# Fitting an antibody to YjpA

A tyrosine on a helix of YjpA, an uncharacterized protein from Bacillus subtilis, met both chains of the starting antibody Fv. The site around it mixed hydrophobic side chains with charged ones.

Target sequence: MYTYLMLTMRTEKFNQEHVAGHYEFLDRLQAEKRLKMFGPFSDATGGAYVIEADSLEEAAEIGHADPLVASGSSELTIKEWKLKK

Starting antibody: VH: EVQLLESGGGLVQPGGSLRLSCAASGFTVIEYIMSWVRQAPGKGLEWVSSILPFSDLTYYADSVKGRFTISRDNSKNTLYLQMNSLRAEDTAVYYCARVLYGVSNWNNEDDVWGQGTTVTVSS VL: QAVLTQPASLSASPGASASLTCTLRSGIDVGRKIIYWYQQKPGSPPQYLLRYLSDSDKQQGSGVPSRFSGSKDASANAGILLISGLQSEDEADYYCMIFPPIILVFGGGTKLTVL

Backbone model:
């Protein structure tokens, strides 16, 4: 399992109707014990969440199921994060 | 000592307006999803409105959409509900609530509800 | 077709256990939802009890006795609030809620009577 930072920055096509679906997607990740943290950015430009996955390919499959990303409301960037606590 | 204290309820005629306030202490309102929930006499709990952290995105139950406006004043750490075009069916106790999303290590805070403020819409 | 269904009332004796159910509408999987529980006594606001996703992912409200606990019955698609060692002060209305974030979806409530 590796740690991935999932950055979801709003696009010009952002529509708040997809935000509820995004939280439902995070609920699923939490139920699967994959979601480690999440939150919006204070400047309202988007948010991020952190997951565990076996590979970048798996992280991408997970992240593209996010309604914010699938609708084009947000652009997804994924980074494998060698996080120190 | 996280607390929420509602005020601004009262008796109003149909078609009138009221503004409810919810003063928060012990936490910063902008950082949480904040909600209004109401309870008509002898009835259950009904969600009214929510505001998301930082983004000011707001959501409303169909029964109040277009008539009610949720907002917050970050300098006063206070949540508001502006209620316009009030109807008899809006008669209820109105609660503000901080409901925590999630469980475990980063979400071990309690949900918090205020004491409520009563709105009566009557001729 | 209510989203959450609770029995309207339940009675149990002091010292016994009460099992309060919160059944989710078909199409909503209880296994994926955090179930929130609230107690409300007459004339008072709802009081937060606990939220439960799984035995490893749950949160008990501050000051809520351990005799209150959450669980799920997957075969019934239901969340469960268990109250053991019932006391007279446990007589109240109990609401379940799911938080499909943003919207708070409540059950109709169960009036628990302790006889």
């Amino acid at each position: 399992m590796y740690t991935y930072l999932m950055l979801t920055m709003r696009t010009e096509k952002f529509n708040q109707e997809h935000v509820a679906g995004h939280y439902e997607f995070l609920d699923r990740l939490q139920a699967e014990k994959r979601l480690k943290m999440f939150g919006p950015f204070s400047d309202a430009t988007g948010g991020a969440y952190v997951i565990e996955a076996d590979s970048l390919e798996e992280a991408a499959e997970i992240g593209h199921a996010d309604p914010l990303v699938a609708s084009g409301s947000s652009e997804l960037t994924i980074k494998e994060w060698k996080l120190k606590k | 000592e996280v607390q929420l204290l509602e005020s601004g309820g009262g008796l109003v005629q149909p078609g009138g307006s009221l503004r409810l306030s919810c003063a928060a202490s012990g936490f910063t309102v902008i950082e949480y999803i904040m909600s209004w929930v109401r309870q008509a006499p002898g009835k259950g709990l009904e969600w009214v409105s929510s505001i998301l952290p930082f983004s000011d995105l707001t959501y409303y139950a169909d029964s109040v959409k277009g008539r009610f406006t949720i907002s917050r004043d970050n300098s006063k750490n206070t949540l508001y509900l502006q209620m316009n075009s009030l109807r008899a069916e809006d008669t209820a106790v109105y609660y503000c609530a901080r409901v925590l999303y999630g469980v475990s290590n980063w979400n071990n805070e309690d949900d918090v509800w205020g004491q409520g403020t009563t709105v009566t819409v009557s001729s | 077709q209510a989203v959450l269904t609770q029995p309207a009332s339940l009675s149990a004796s002091p010292g016994a256990s009460a099992s309060l159910t919160c059944t989710l509408r078909s199409g909503i999987d209880v296994g994926r939802k955090i179930i929130y529980w609230y107690q409300q006594k007459p004339g008072s606001p709802p009081q937060y009890l606990l939220r439960y996703l799984s035995d490893s992912d749950k949160q008990q409200g501050s000051g809520v006795p351990s005799r209150f606990s959450g669980s799920k019955d997957a075969s019934a698609n239901a969340g469960i609030l268990l109250i053991s060692g019932l006391q007279s002060e446990d007589e109240a209305d109990y609401y379940c809620m799911i938080f499909p974030p943003i919207i708070l979806v409540f059950g109709g409530g169960t009036k628990l009577t302790v006889l």

No binding was measured: every structure and outcome here came from computational prediction. Residues are numbered sequentially along each chain, not by an antibody convention.

## Round 1

Against the starting baseline, heavy-chain Leu57Tyr and Tyr101Ile with light-chain Lys33Gln likely tied on predicted binding. In CDR-H2, Tyr57 gained a hydrogen bond to target Arg10. In CDR-H3, Ile101 lost the tyrosine's contacts with target Tyr23, Asp27 and Phe38. The antibody shifted, bringing heavy-chain Ile33 and Val103 against target Tyr23, which may have compensated. The baseline stood.

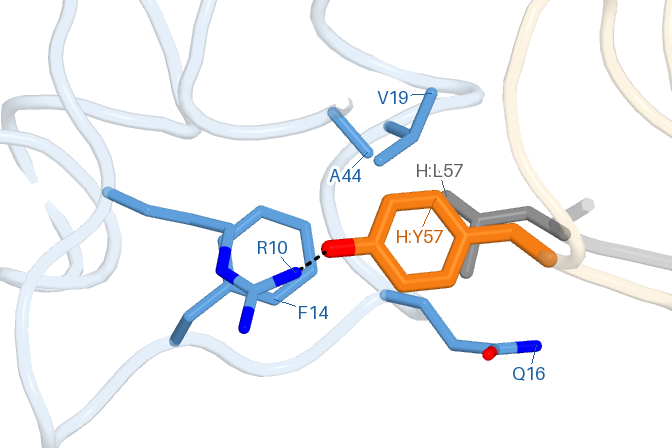
Heavy-chain Leu57Tyr near target Arg10, Phe14 and Gln16, with the old side chain gray, the new one orange and target residues blue. Throughout, dashed lines are the polar contacts of just the one model drawn; only those that persist from model to model count as bonds in the text.

## Round 2

The variant with heavy-chain Pro53Tyr and Gly102Leu plus light-chain Pro101Asn was predicted to bind about as well as the baseline. Tyr53 hydrogen-bonded to target Tyr23, Leu102 lay against target Leu26, Phe38 and their neighbors, and the Asn101 backbone bonded to target Glu24. Heavy-chain Tyr59 and Tyr101 each lost a hydrogen bond to the target backbone, perhaps canceling those gains. Nothing was kept.

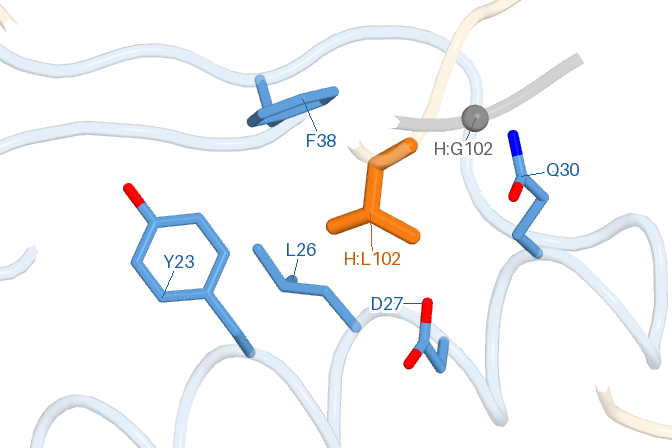
Heavy-chain Gly102Leu among target Tyr23, Leu26, Asp27, Gln30 and Phe38.

## Round 3

Heavy-chain Trp106Tyr with light-chain Gly31Tyr and Asp57Asn destabilized the modeled complex and was discarded. Neutral Asn57 gave up the salt bridge to target Lys33, and Tyr31 found no lasting partner. Tyr106 bonded to the target backbone at Phe38 instead of Lys36, while heavy-chain Tyr101 lost its backbone partners. Any of these changes could have contributed.

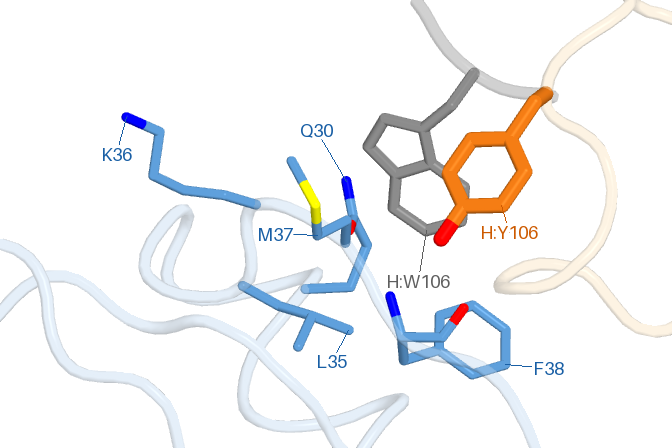
Heavy-chain Trp106Tyr beside target Lys36, Met37 and Phe38.

## Round 4

After heavy-chain Gly102Leu and Val103Phe with light-chain Arg32Tyr, the interface was predicted to be far more stable. All three entered the baseline.

In CDR-L1, Arg32 had held a positive charge close to target Arg28. Tyr32 rested against that arginine and target Ala31, presumably relieving repulsion while preserving packing. In CDR-H3, glycine and valine had only grazed target Gln30. Both replacements packed against it, with Leu102 also reaching target Phe38 and the Phe103 backbone hydrogen-bonding to the glutamine. The three arrived together, so none earned sole credit.

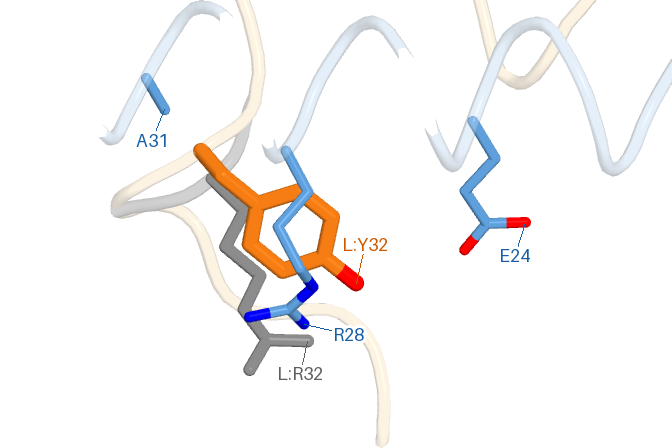
Light-chain Arg32Tyr near target Glu24, Arg28 and Ala31.

## Round 5

With heavy-chain Leu57Ile and light-chain Phe99Arg, predicted binding improved, and both were carried forward. Ile57 kept leucine's contacts with target Phe14 and Gln16. In CDR-L3, Phe99 had scarcely reached target Asp27, whereas Arg99 formed a salt bridge with it. Charge pairing was a plausible explanation, although heavy-chain Phe54 also gained packing against target Pro40, and light-chain Ser54 a hydrogen bond to target Lys33.

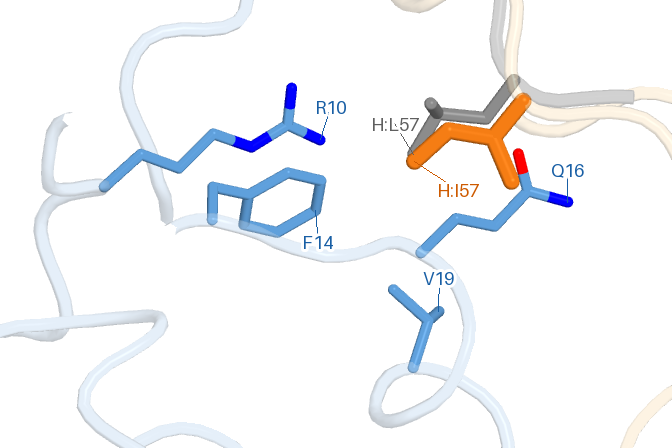
Heavy-chain Leu57Ile beside target Phe14 and Gln16.

## Round 6

Against the baseline, heavy-chain Phe54Lys and Tyr59Leu with light-chain Pro101Lys lost heavily on predicted binding and were dropped. Phe54 had covered target Pro40 and Ser42, Tyr59 had brushed the helix near target Gln16, and Pro101 had rested on target Ala20, Tyr23 and Glu24. The variant could not be placed reliably on the target, leaving no new contacts to explain the loss.

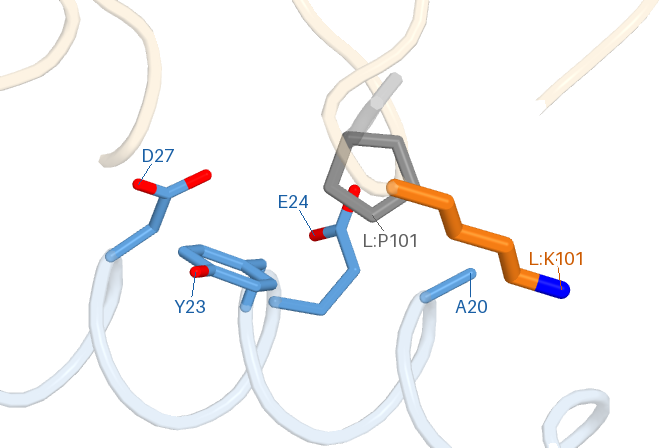
Light-chain Pro101Lys with target Ala20, Tyr23 and Glu24.

## Round 7

The variant with heavy-chain Phe54His and Tyr59Gln plus light-chain Arg99His was predicted to bind far worse and was set aside. His54 still met target Pro40 and Ser42, but Gln59 held no stable contact, and His99 lost the salt bridge to target Asp27. As in round 6, two CDR-H2 aromatics had been replaced together, suggesting that one or both mattered more than their contacts implied.

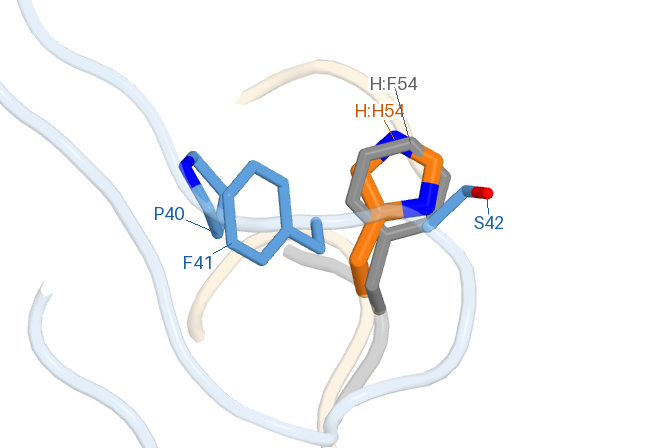
Heavy-chain Phe54His at target Pro40, Phe41 and Ser42.

## Round 8

Heavy-chain Pro53Glu and Leu102Gly with light-chain Pro101Gly left the complex's predicted stability about unchanged. Glu53 met target Pro40 as proline had. Gly102 surrendered leucine's broad packing, but heavy-chain Phe103 spread onto target Leu35 and Lys36, and the Gly101 backbone bonded to target Glu24. These gains may have offset the missing leucine. The baseline stayed.

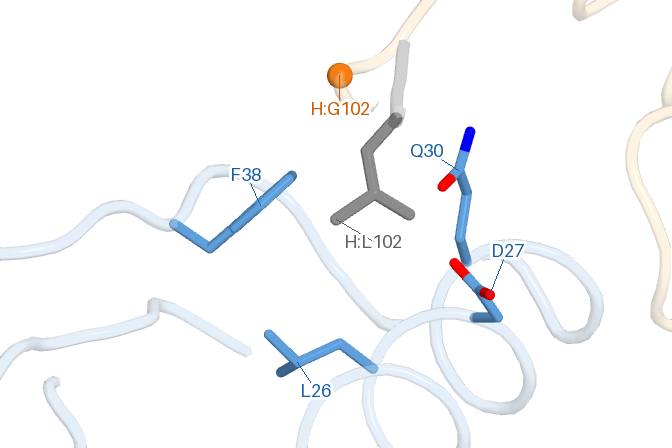
Heavy-chain Leu102Gly near target Leu26, Asp27, Gln30 and Phe38.

## Round 9

After heavy-chain Leu102Gly, Phe103Val and Asn107Asp, the modeled interface was probably less stable, though the call was uncertain. Val103 retained the backbone hydrogen bond to target Gln30, but both smaller residues lost their packing, and light-chain Arg99 lost its salt bridge. Heavy-chain position 107 made no lasting contact either way. Read alongside round 8, this hinted that the loop needed at least one bulky side chain here. None was adopted.

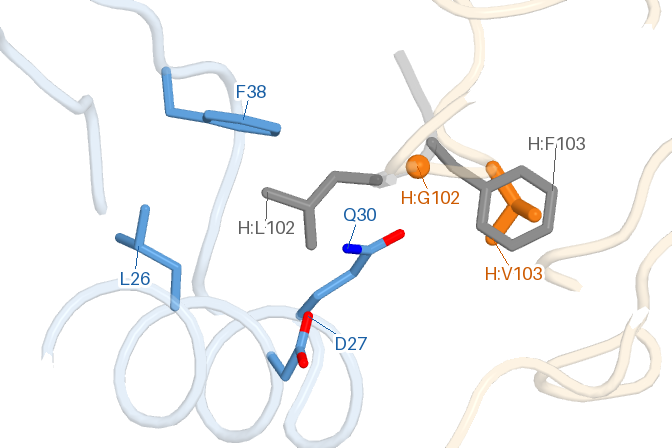
Heavy-chain Leu102Gly and Phe103Val near target Leu26, Gln30 and Phe38.

## Round 10

With heavy-chain Asn105Tyr and light-chain Ser56Tyr and Arg99His, predicted binding stayed about the same, and the baseline was retained. Tyr105 lay along target Lys36 and Met37, while Tyr56 traded a hydrogen bond to target Lys33 for packing. His99 again lost the salt bridge to target Asp27, but light-chain Lys33 took it over, leaving target Glu24. The aspartate's positive partner could apparently come from either light-chain position.

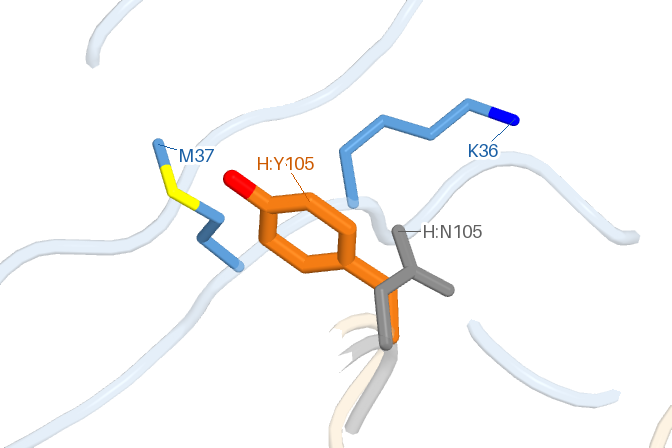
Heavy-chain Asn105Tyr beside target Lys36 and Met37.

## Round 11

Against the baseline, heavy-chain Tyr59Met and Leu102Trp with light-chain Pro101Lys likely tied on computed binding and were not kept. Met59 touched target Ala20. Trp102 held target Gln30 and Phe38 but exchanged target Leu26 and Asp27 for Lys36 and Met37. Lys101 bonded through its backbone to target Glu24. Tolerance of this lysine, and of losing Tyr59, cast suspicion on heavy-chain Phe54Lys in round 6.

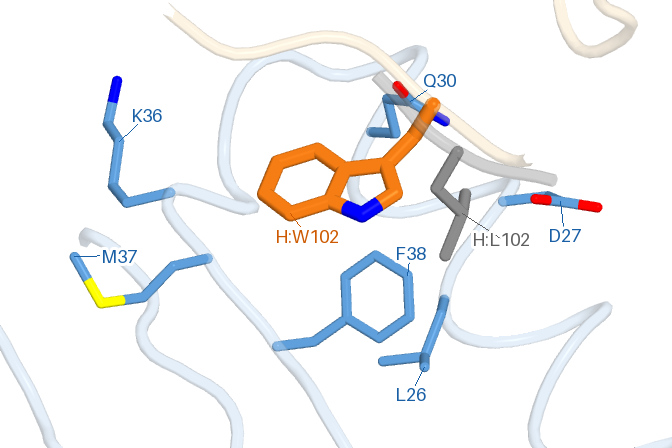
Heavy-chain Leu102Trp among target Gln30, Lys36, Met37 and Phe38.

## Round 12

The variant with heavy-chain Tyr101Phe and light-chain Pro100Leu and Pro101Glu was predicted to bind slightly better and became the baseline. Phe101 stayed against target Tyr23 without the hydroxyl, now joined by heavy-chain Leu52. Leu100 only skimmed target Glu24. Glu101 packed against target Ala20 and Glu24 and, despite their like charges, formed a backbone hydrogen bond to the latter. Asparagine, glycine and lysine had done so too, probably because each has the backbone NH that proline lacks. Those variants had only tied, so the bond alone did not explain the gain.

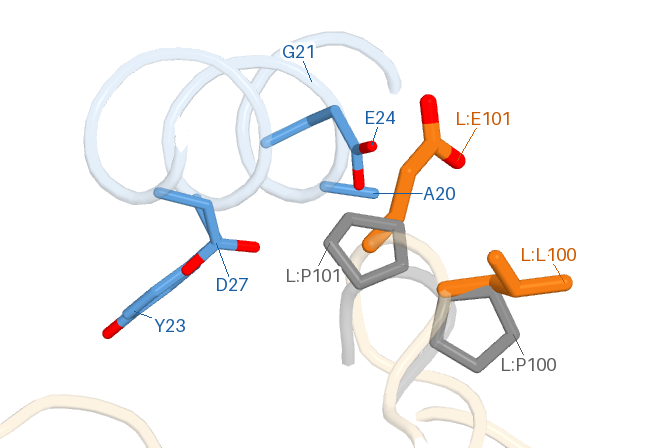
Light-chain Pro101Glu and Pro100Leu near target Ala20, Tyr23 and Glu24.

## Round 13

Heavy-chain Ile57Gln and Thr58Asn left the modeled complex about as stable as before, and neither was kept. Gln57 stayed on target Phe14 and exchanged packing against target Gln16 for a hydrogen bond to target Arg10. Asn58 preserved the bond to target Gln16, as expected for a contact made by the antibody's backbone.

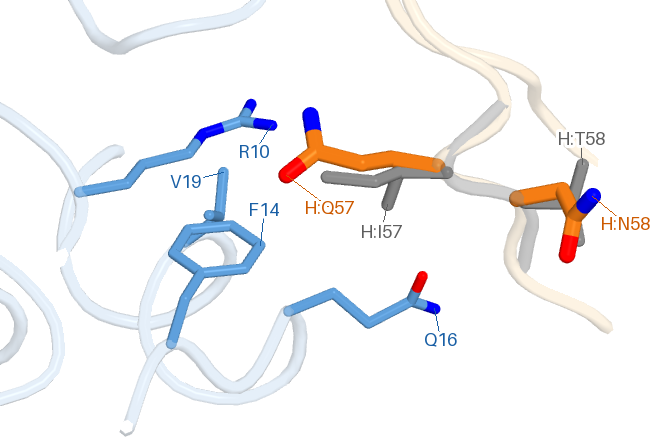
Heavy-chain Ile57Gln and Thr58Asn near target Arg10, Phe14 and Gln16.

## Round 14

After heavy-chain Phe54Leu with light-chain Leu100His and Glu101Phe, the interface was predicted to be less stable, so the baseline stood. Leu54 still contacted target Pro40 and Ser42, His100 remained peripheral, and the new phenylalanine kept the backbone bond to target Glu24. However, heavy-chain Ile33 and Leu52 left target Tyr23, and heavy-chain Ile57 left target Phe14. This looser hydrophobic packing may have caused the loss.

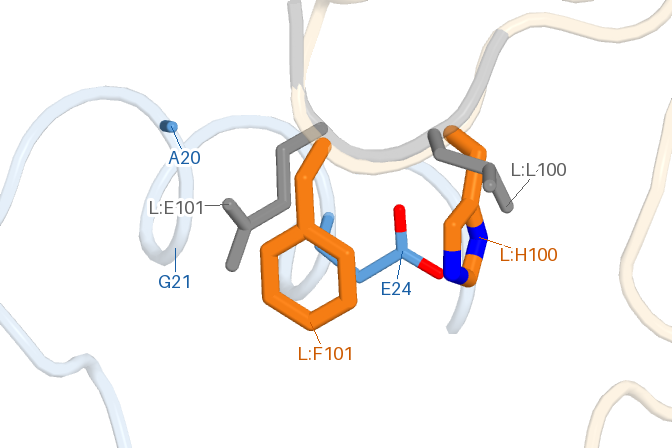
Light-chain Glu101Phe and Leu100His near target Ala20, Gly21 and Glu24.

## The resulting design

The best design came from round 12 and was predicted to bind far better than the start, with a confidently modeled interface. It carried heavy-chain Leu57Ile, Tyr101Phe, Gly102Leu and Val103Phe, and light-chain Arg32Tyr, Phe99Arg, Pro100Leu and Pro101Glu.

Final antibody: VH: EVQLLESGGGLVQPGGSLRLSCAASGFTVIEYIMSWVRQAPGKGLEWVSSILPFSDITYYADSVKGRFTISRDNSKNTLYLQMNSLRAEDTAVYYCARVLFLFSNWNNEDDVWGQGTTVTVSS VL: QAVLTQPASLSASPGASASLTCTLRSGIDVGYKIIYWYQQKPGSPPQYLLRYLSDSDKQQGSGVPSRFSGSKDASANAGILLISGLQSEDEADYYCMIRLEIILVFGGGTKLTVL

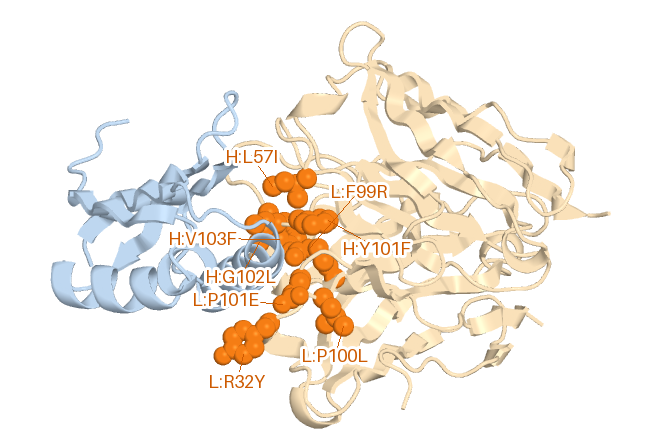
The whole final complex, with the target pale blue, the antibody pale orange and side chains that differ from the start as orange spheres.

## What YjpA wanted from a binder

The predictions favored a hydrophobic CDR-H3: an aromatic ring at heavy-chain 101 against target Tyr23, and bulky residues at heavy-chain 102 and 103 over target Leu26, Gln30 and Phe38. They also favored heavy-chain Phe54 against target Pro40 and Ser42. Every variant replacing it fared worse, although none changed it alone. Heavy-chain 57 was more permissive.

On the light chain, the predictions favored neutral Tyr32 beside target Arg28, a positive partner such as Arg99 for target Asp27, and polar CDR-L2 residues, including Asp57, around target Lys33. Light-chain 101 accepted varied side chains while its backbone engaged target Glu24.

They argued against placing a positive charge beside target Arg28, shrinking heavy-chain 102 and 103 together, or giving up heavy-chain Phe54. New contacts often brought no predicted benefit when existing ones were lost alongside them.